# Side-chain swaps in a minibinder for a Serratia DUF6979 family protein

The site on this target, a DUF6979 family protein from Serratia, consists largely of loops, with lysines and glutamates mixed among neutral polar and hydrophobic residues. Charged and polar groups are comfortable in water, so a binder that covers them must make up for the water it displaces.

Target sequence: MMKNAENTVYGSIALVAVRAIIDSGVSPDTAWDTAVQGKEKSCPRGAFLGLCQNGWINGVPRGDYLRKGYLNQQYAINAAQYLLSNSDVKIGVSKLWQEAIKTAQDREKVHNQQMNVVLALNDAGLLQQGVDLT

Starting binder, a helical design of 81 residues: QNFSAEEKLRIIIKGLAKDFEDGPTPEEQIYYDQMLALYQEYLATGDETILDEGLNIALDYFFDDDDEQDDFVAQGAELEQ

Here is the predicted structure of the unmutated complex.
């Protein structure tokens, strides 16, 4: 049985990081680096900072944290867009990942916990419409 | 579905390489290179016990638990069909 996204390692880290940004005004990269407590992983980091950079998290101002063309940034945004457009549908990580990579040239890739970040934010009601990277 | 140790490690290495197209962290690079070196040693020697060492690195540094590793392998295996 799959864990609720808020109880996954990187889903919970994302929620802690957003709380720190909102409550203390720390930058998203500092908030993530503190919350991750040495369990750093590039895929969920890219997803989290990509959403922050492009305004997809309520209460988190935009910034410049990732290089242009960072792939997990786009995947996180695609997933967030899908979830906002389908707010009455429960979706699992695998199906969400297929939606996230739907626009990619190479779709032969596996998810590695970046979708847990997006799902946790969605379940907490923290996603909002941000800038779409097309 | 049961995968051999060789299948698991090969699939993990291939999947993580695609994850790292954005650039891995320095720590991810270190542990990925160790797994890759162990897999290459297996290919050169045929010593299957080396595969278990590679899979222990994967579990310790890239996955939350056995279930996440198994899911990653299952995804990768489906792509190879």
């Amino acid at each position: 049985m799959m864990k609720n996204a808020e109880n996954t390692v990187y889903g919970s880290i994302a929620l802690v990081a957003v709380r720190a940004i909102i409550d203390s005004g720390v930058s998203p990269d500092t908030a993530w680096d503190t919350a991750v407590q040495g369990k750093e992983k590039s895929c969920p980091r890219g997803a989290f900072l990509g959403l922050c950079q492009n305004g997809w998290i309520n209460g988190v101002p935009r910034g410049d944290y990732l290089r242009k063309g960072y792939l997990n940034q786009q995947y996180a945004i695609n997933a967030a867009q899908y979830l906002l457009s389908n707010s009455d549908v429960k979706i699992g990580v695998s199906k969400l990942w297929q939606e996230a990579i739907k626009t990619a040239q190479d779709r032969e890739k596996v998810h590695n916990q970046q979708m847990n970040v997006v799902l946790a934010l969605n379940d907490a009601g923290l996603l909002q419409q941000g800038v779409d990277l097309t | 579905q049961n995968f051999s140790a060789e299948e698991k490690l090969r699939i993990i290495i291939k999947g993580l390489a695609k994850d790292f197209e954005d650039g891995p962290t320095p720590e991810e690079q270190i542990y990925y290179d160790q797994m890759l070196a162990l897999y290459q040693e297996y290919l050169a020697t045929g010593d299957e016990t080396i595969l278990d060492e590679g899979l222990n690195i994967a579990l310790d540094y890239f996955f939350d638990d056995d279930d996440e590793q198994d899911d990653f392998v299952a995804q990768g295996a489906e792509l190879e069909q």

All structures and binding effects described here are computed predictions, not measurements. Each candidate is built on the reference, meaning the best design so far, and compared with it. Target residues are always labelled as such, and all others belong to the binder.

## D52N

D52N replaces an acid in helix 3 with its neutral amide. The starting design has no reliable placement on the target, so the contacts of D52 are unknown. The swap is predicted to render the binder far more potent at binding, and this candidate becomes the reference.

The binder now has a defined pose, yet N52 makes no lasting contact with the target. The contacts do not explain the gain, though an indirect effect of trimming this acidic binder's charge is possible.

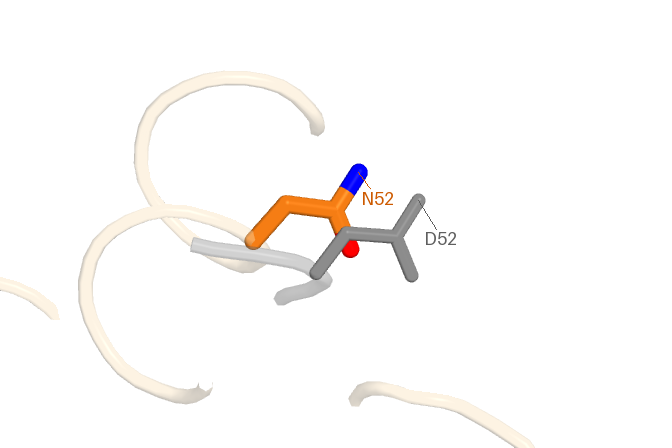
Close-up of D52N, with the old side chain gray and the new one orange; target residues, blue in close-ups, are too distant to be drawn here. Only one of the repeated predictions is pictured each time, with dashes for its possible hydrogen bonds; some don't hold up in repeat predictions, and the text doesn't count them.

## F62Y

F62Y adds a hydroxyl to a helix 3 residue whose backbone hydrogen-bonds to target K41. With this swap engineered in, the target is expected to find the binder a far looser partner, so F62 stays.

Y62 keeps the backbone bond, but contacts disappear elsewhere: K18 with target E108, Q75 with target H111 and L79 with target K109. Accommodating the hydroxyl may shift how the helices sit.

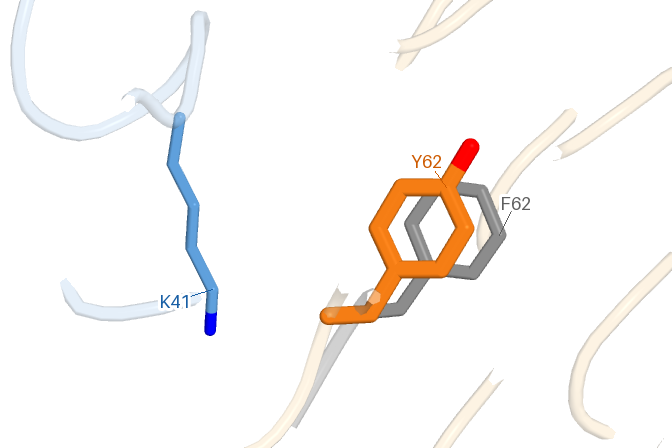
F62Y beside target K41.

## D19Q

In helix 1, D19 rests against target C43 and hydrogen-bonds to target N112. If the binder takes on D19Q, its predicted engagement with the target is severely impaired, and the swap is dropped.

The candidate has no dependable pose. Glutamine is longer and uncharged, so the position probably depends on aspartate's short reach, its charge or both.

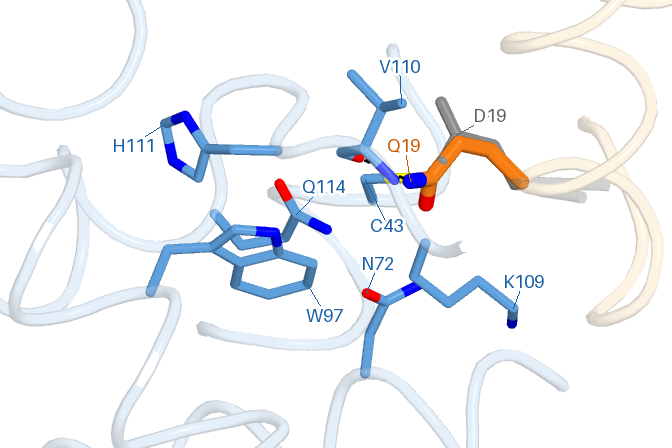
D19Q with nearby target residues, including C43, N72, W97 and H111.

## D64S

D64 lies in the loop between helices 3 and 4, against target V9. What is modeled here is D64S, and it appears to enhance binding greatly. The swap joins D52N in the reference.

S64 only grazes target V9 and Y10. K18 exchanges a hydrogen bond to the backbone of target E108 for one from its own backbone to target K109, while E21 loses a salt bridge to target K109 and E68 a hydrogen bond to target Q113. Since serine adds little contact, the benefit may come from removing a carboxylate from a very acidic loop, where it sits against a hydrophobic side chain.

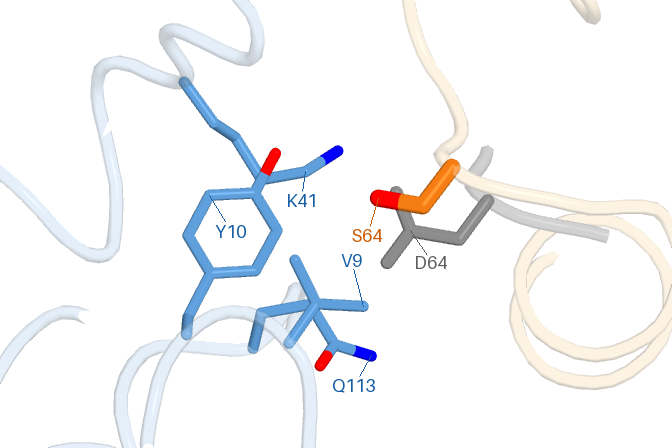
D64S with target V9, Y10, K41 and Q113.

## K18H

K18, in helix 1, forms a salt bridge with target D106 and lies along target K109, to which its backbone also hydrogen-bonds. The computed outcome of K18H is a strongly destabilized complex, and the reference keeps its lysine.

H18 makes only glancing contact with target D106, E108 and K109, and a restored salt bridge between E21 and target K109 does not compensate. Histidine, shorter and mostly neutral, likely lacks the reach and charge that suit this loop's acids.

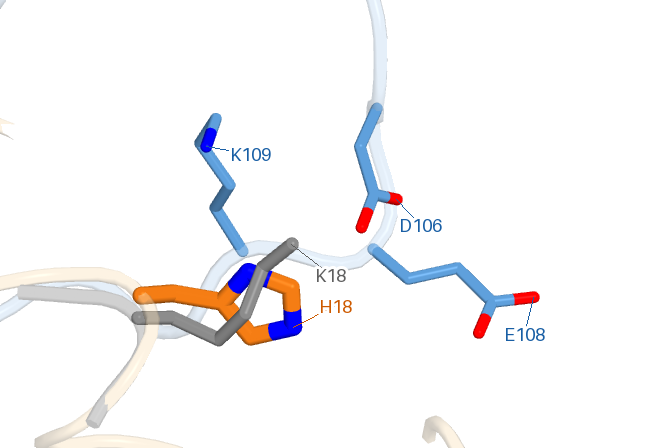
K18H with target D106, E108 and K109.

## P24N

P24 sits in the loop after helix 1, where its backbone hydrogen-bonds to target K68. Predicted binding under P24N is heavily impaired, so the proline remains.

N24 holds no stable target contact. E28 also loses its packing and its hydrogen bond with the backbone of target S42, although D19 gains a salt bridge to target K109. Proline restricts backbone motion and may hold the loop in a shape that positions helix 2.

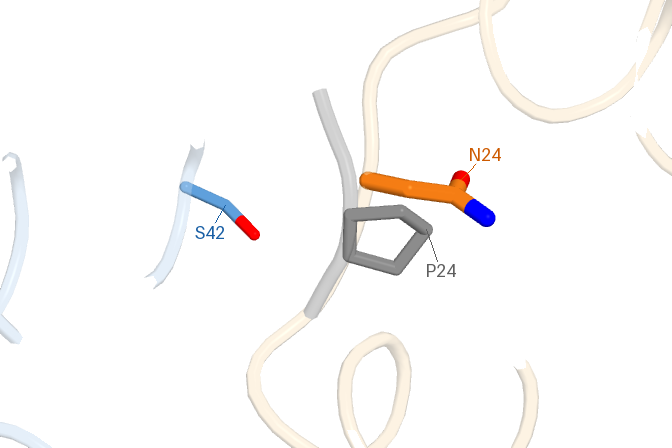
P24N with target S42.

## P26D and Q75D

This candidate introduces aspartate at P26, which brushes target K68 from helix 2, and at Q75 in helix 4. Q75 lies against target V110 and H111 and hydrogen-bonds to that histidine's backbone and side chain. Together the swaps are predicted to make the binder far less potent at binding, and neither is kept.

No trustworthy pose emerges. Aspartate may be too short to replace Q75, but the lost proline or the added negative charge could equally be responsible.

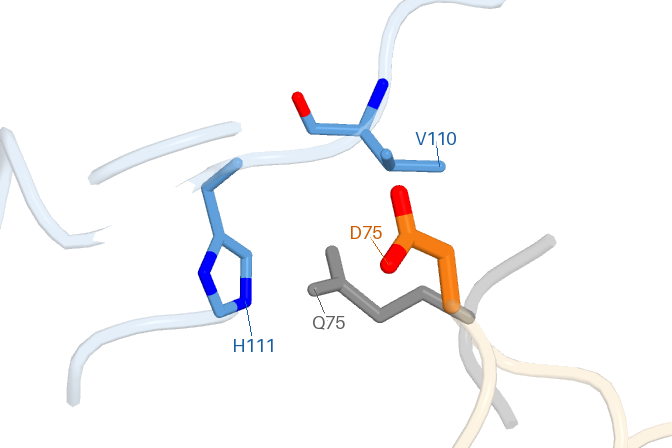
Q75D laid onto the reference pose, with target V110 and H111.

## E27R

E27R reverses the charge of a helix 2 residue that has no persistent target contact. The target is predicted to find this binder a much looser partner, and the reference stands.

The binder can no longer be placed with confidence, which the contacts of E27 do not explain. Arginine might weaken long-range attraction to the site's lysines, or be unfavorable near the start of a helix, where acids are generally preferred.

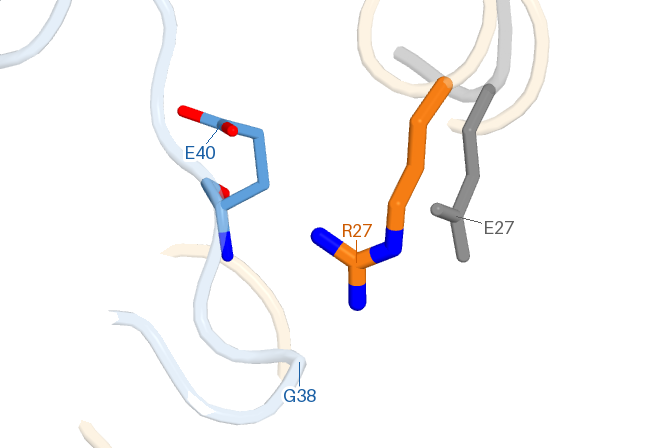
E27R laid onto the reference pose, with target G38 and E40.

## D22I

D22, in helix 1, nestles against target G69 and L71 and shares a backbone-to-backbone hydrogen bond with that glycine. It also hydrogen-bonds to the backbone of target Y70, L71 and N72, and to the side chain of target N72. If the binder takes on D22I, its engagement is expected to suffer greatly, so D22 is retained.

The candidate lacks a reliable pose. A carboxylate can gather several backbone NH groups around itself, whereas isoleucine's branched hydrocarbon would presumably leave them without a partner.

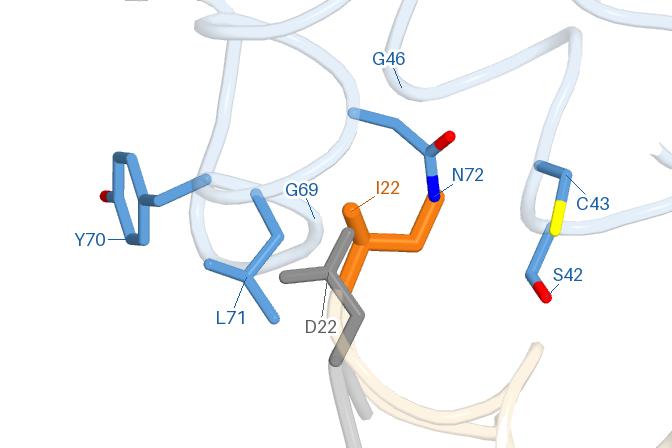
D22I laid onto the reference pose, with target residues including G69, Y70, L71 and N72.

## S64R and E68Q

Loop residue S64 skims target V9 and Y10, while E68 in helix 4 forms a salt bridge with target K41 and leans on target Q113. Modeled together, S64R and E68Q appear to enhance binding, and both enter the reference.

R64 lies against target Y10 and K39 and hydrogen-bonds to the backbone of target E40. Q68 gives up the salt bridge but still meets target Q113. Nearby, the F63 backbone gains a hydrogen bond to target Q113, and D65 a salt bridge to target K3. Arginine's reach plausibly helps, but the contributions of the swaps cannot be separated.

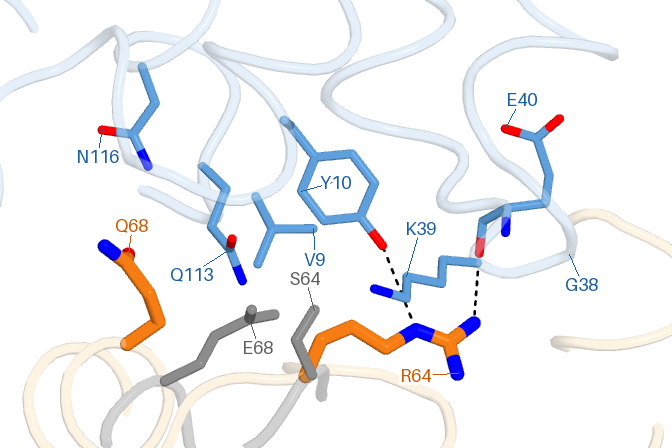
S64R and E68Q with target residues including Y10, K39, E40 and Q113.

## F20L and F63V

These swaps replace aromatic rings with smaller aliphatic groups. F20 in helix 1 lightly touches target S42, and F63 in helix 3 bonds through its backbone to target Q113. The predicted outcome is a much less stable complex, and both phenylalanines stay.

L20 and V63 preserve those contacts. However, R64 leaves target Y10 and L79 moves from target V110 to target K109, while D65 gains contact with target V9 and D67 a salt bridge to target K3. One or both rings may support the binder's own packing and thereby the shape of its interface.

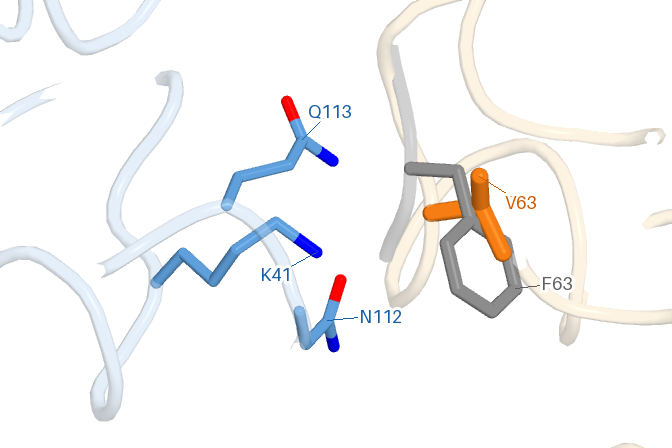
F63V with target K41, N112 and Q113.

## F72R

From helix 4, F72 presses its ring against target V110 and N112. Computed binding under F72R is sharply impaired, and the swap is discarded.

No well-defined complex is predicted. Arginine puts a flexible, charged group where a flat hydrophobic one fits, and probably cannot reproduce its packing.

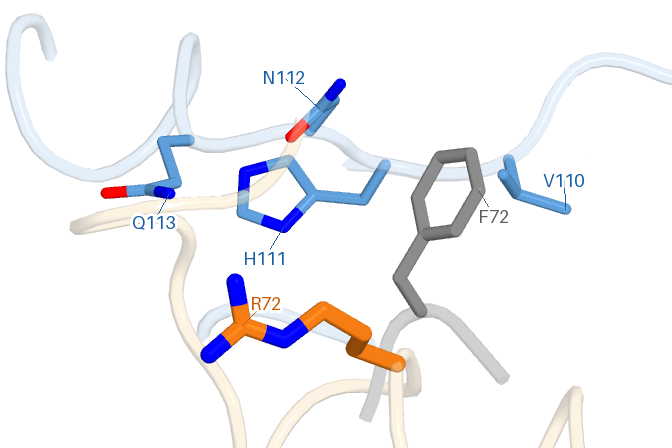
F72R laid onto the reference pose, with target V110, H111, N112 and Q113.

## F72M

F72M replaces the same ring, which meets target V110 and N112, with a flexible nonpolar chain. In the prediction, this renders the binder far less potent at binding, so F72 again remains.

This pose is also uncertain. Taken with F72R, the result suggests that hydrophobicity alone is insufficient and that the ring's size and rigid shape matter.

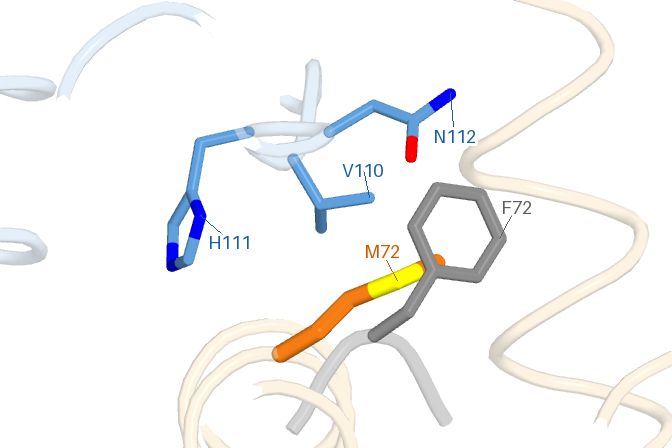
F72M with target V110, H111 and N112.

## R64Y and D67E

Loop residue R64 contacts target Y10, K39 and the backbone of target E40, whereas D67 in helix 4 scarcely reaches target M1. With R64Y and D67E built in, the target is expected to find the binder a far looser partner. Neither is carried forward.

Y64 retains only the contact with target K39, and E67 just brushes target M1 and M2. Losing arginine's packing and hydrogen bond is a plausible cause, although D67E may contribute.

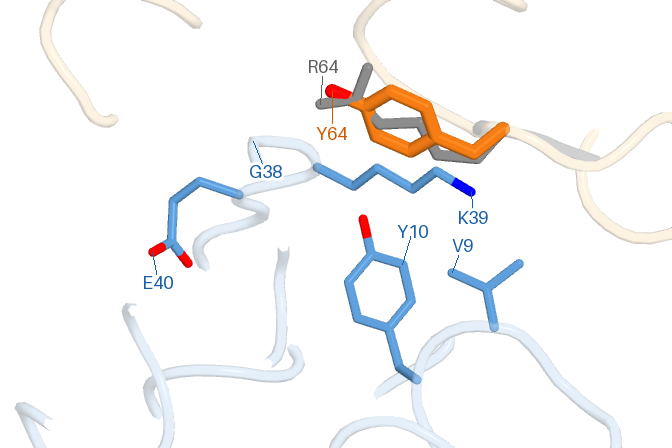
R64Y with target V9, Y10, G38, K39 and E40.

## L79F

Near the end of helix 4, L79 sits against target E108 and V110. If the binder takes on L79F, its modeled engagement is impaired, so leucine is kept.

F79 touches the same residues, but R64 loses its contact with target Y10 and its bond to the backbone of target E40. The bulkier ring may tilt the binder enough to disturb another part of the interface.

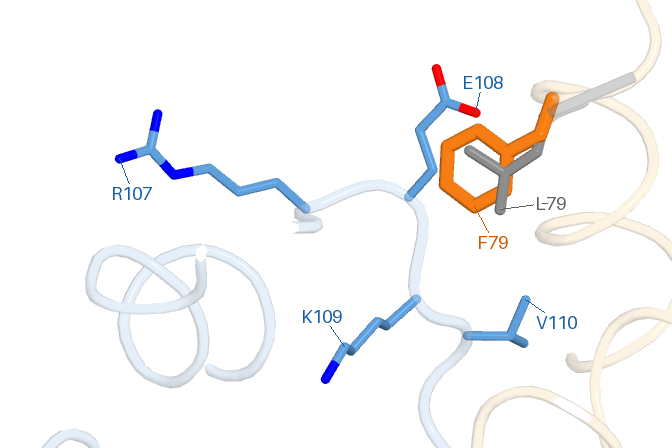
L79F with target R107, E108, K109 and V110.

## D67I

D67, early in helix 4, has only marginal contact with target M1. The swap modeled here is D67I, and it appears to impair binding severely. The reference is unchanged.

I67 has no consistent target partner. T25 gains contact with target E40, but R64 parts from target Y10 and L79 from target V110. Aspartate may stabilize the start of this helix and the adjoining loop, which would also be compatible with the result for the candidate containing D67E.

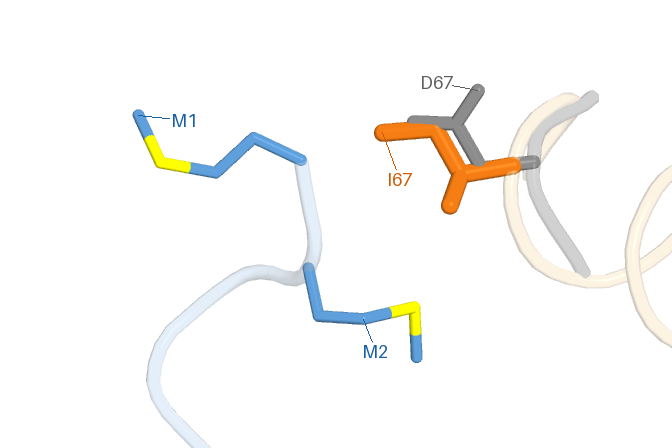
D67I with target M1 and M2.

## K18I and R64E

In the current reference, K18 of helix 1 lies against target E108 and bonds through its backbone to target K109, while loop residue R64 engages target Y10, K39 and E40. Under K18I and R64E, predicted binding is greatly impaired, and both swaps are dropped.

The candidate has no credible placement. Either swap could be responsible, since K18H already points to a need for lysine and D64S suggests that an acid suits position 64 poorly.

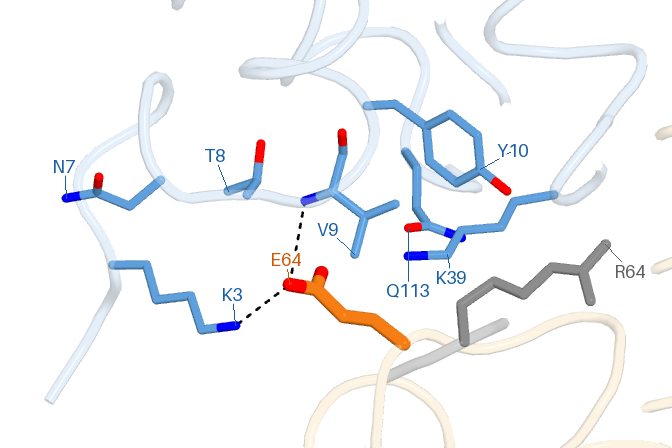
R64E with target residues including K3, V9, Y10 and K39.

## G76W

G76, in helix 4, makes faint contact with target V110, and G76W exchanges the smallest residue for the largest. The computed outcome is a greatly destabilized complex, so glycine stays.

The binder no longer settles into a clear pose. Position 76 lies between F72 and L79 on the helix face that meets the target, where tryptophan probably has no room.

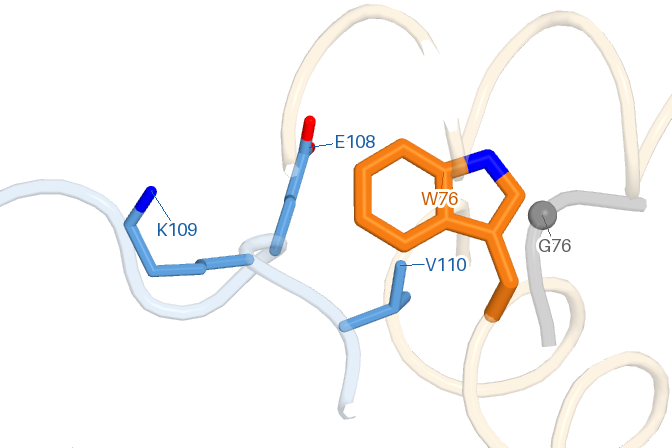
G76W with target E108, K109 and V110.

## The design with D52N, D64R and E68Q

The best design overall is the candidate made by S64R and E68Q. It differs from the start by D52N, D64R and E68Q, is predicted to bind far better, and has a confidently modeled interface.

Final sequence: QNFSAEEKLRIIIKGLAKDFEDGPTPEEQIYYDQMLALYQEYLATGDETILNEGLNIALDYFFRDDDQQDDFVAQGAELEQ

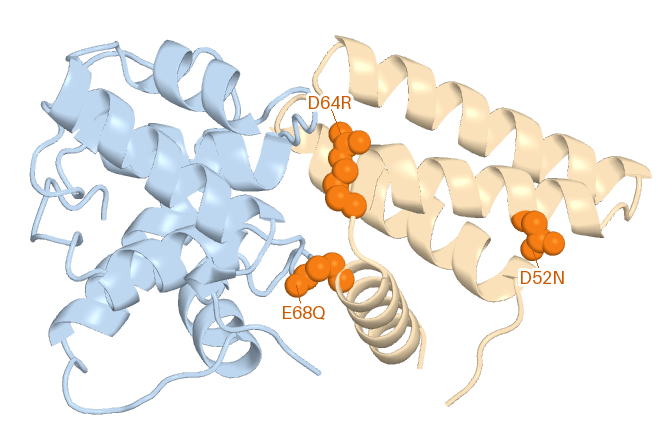
The whole final complex, with the target pale blue, the binder pale orange and the side chains that differ from the start as orange spheres.

## What this target wants from a binder

The predictions favor short acids in helix 1: D22 to bond with the backbone of target Y70 through N72, and D19 to meet target C43 and N112. They also favor long, basic side chains at position 18, beside target E108 and K109, and at position 64, where arginine reaches target Y10, K39 and E40. That arginine's benefit is seen only together with Q68, which rests on target Q113.

Helix 4 covers the target loop around V110, preferably with an aromatic ring at 72, glutamine at 75, very little bulk at 76 and leucine at 79. The interface is completed by E28 at target K41 and S42, D65 at target K3, and backbone hydrogen bonds from P24, F62 and F63.

The predictions argue against replacing the helix 1 aspartates, placing an acid at 64, removing the ring at 72 or enlarging 76 and 79. They also favor keeping P24 and F62, whose side chains seem to matter even though their bonds to the target use the backbone. Positions with little or no contact deserve similar care: modeled binding is far better with asparagine than aspartate at 52, and far worse with arginine at 27 or isoleucine at 67.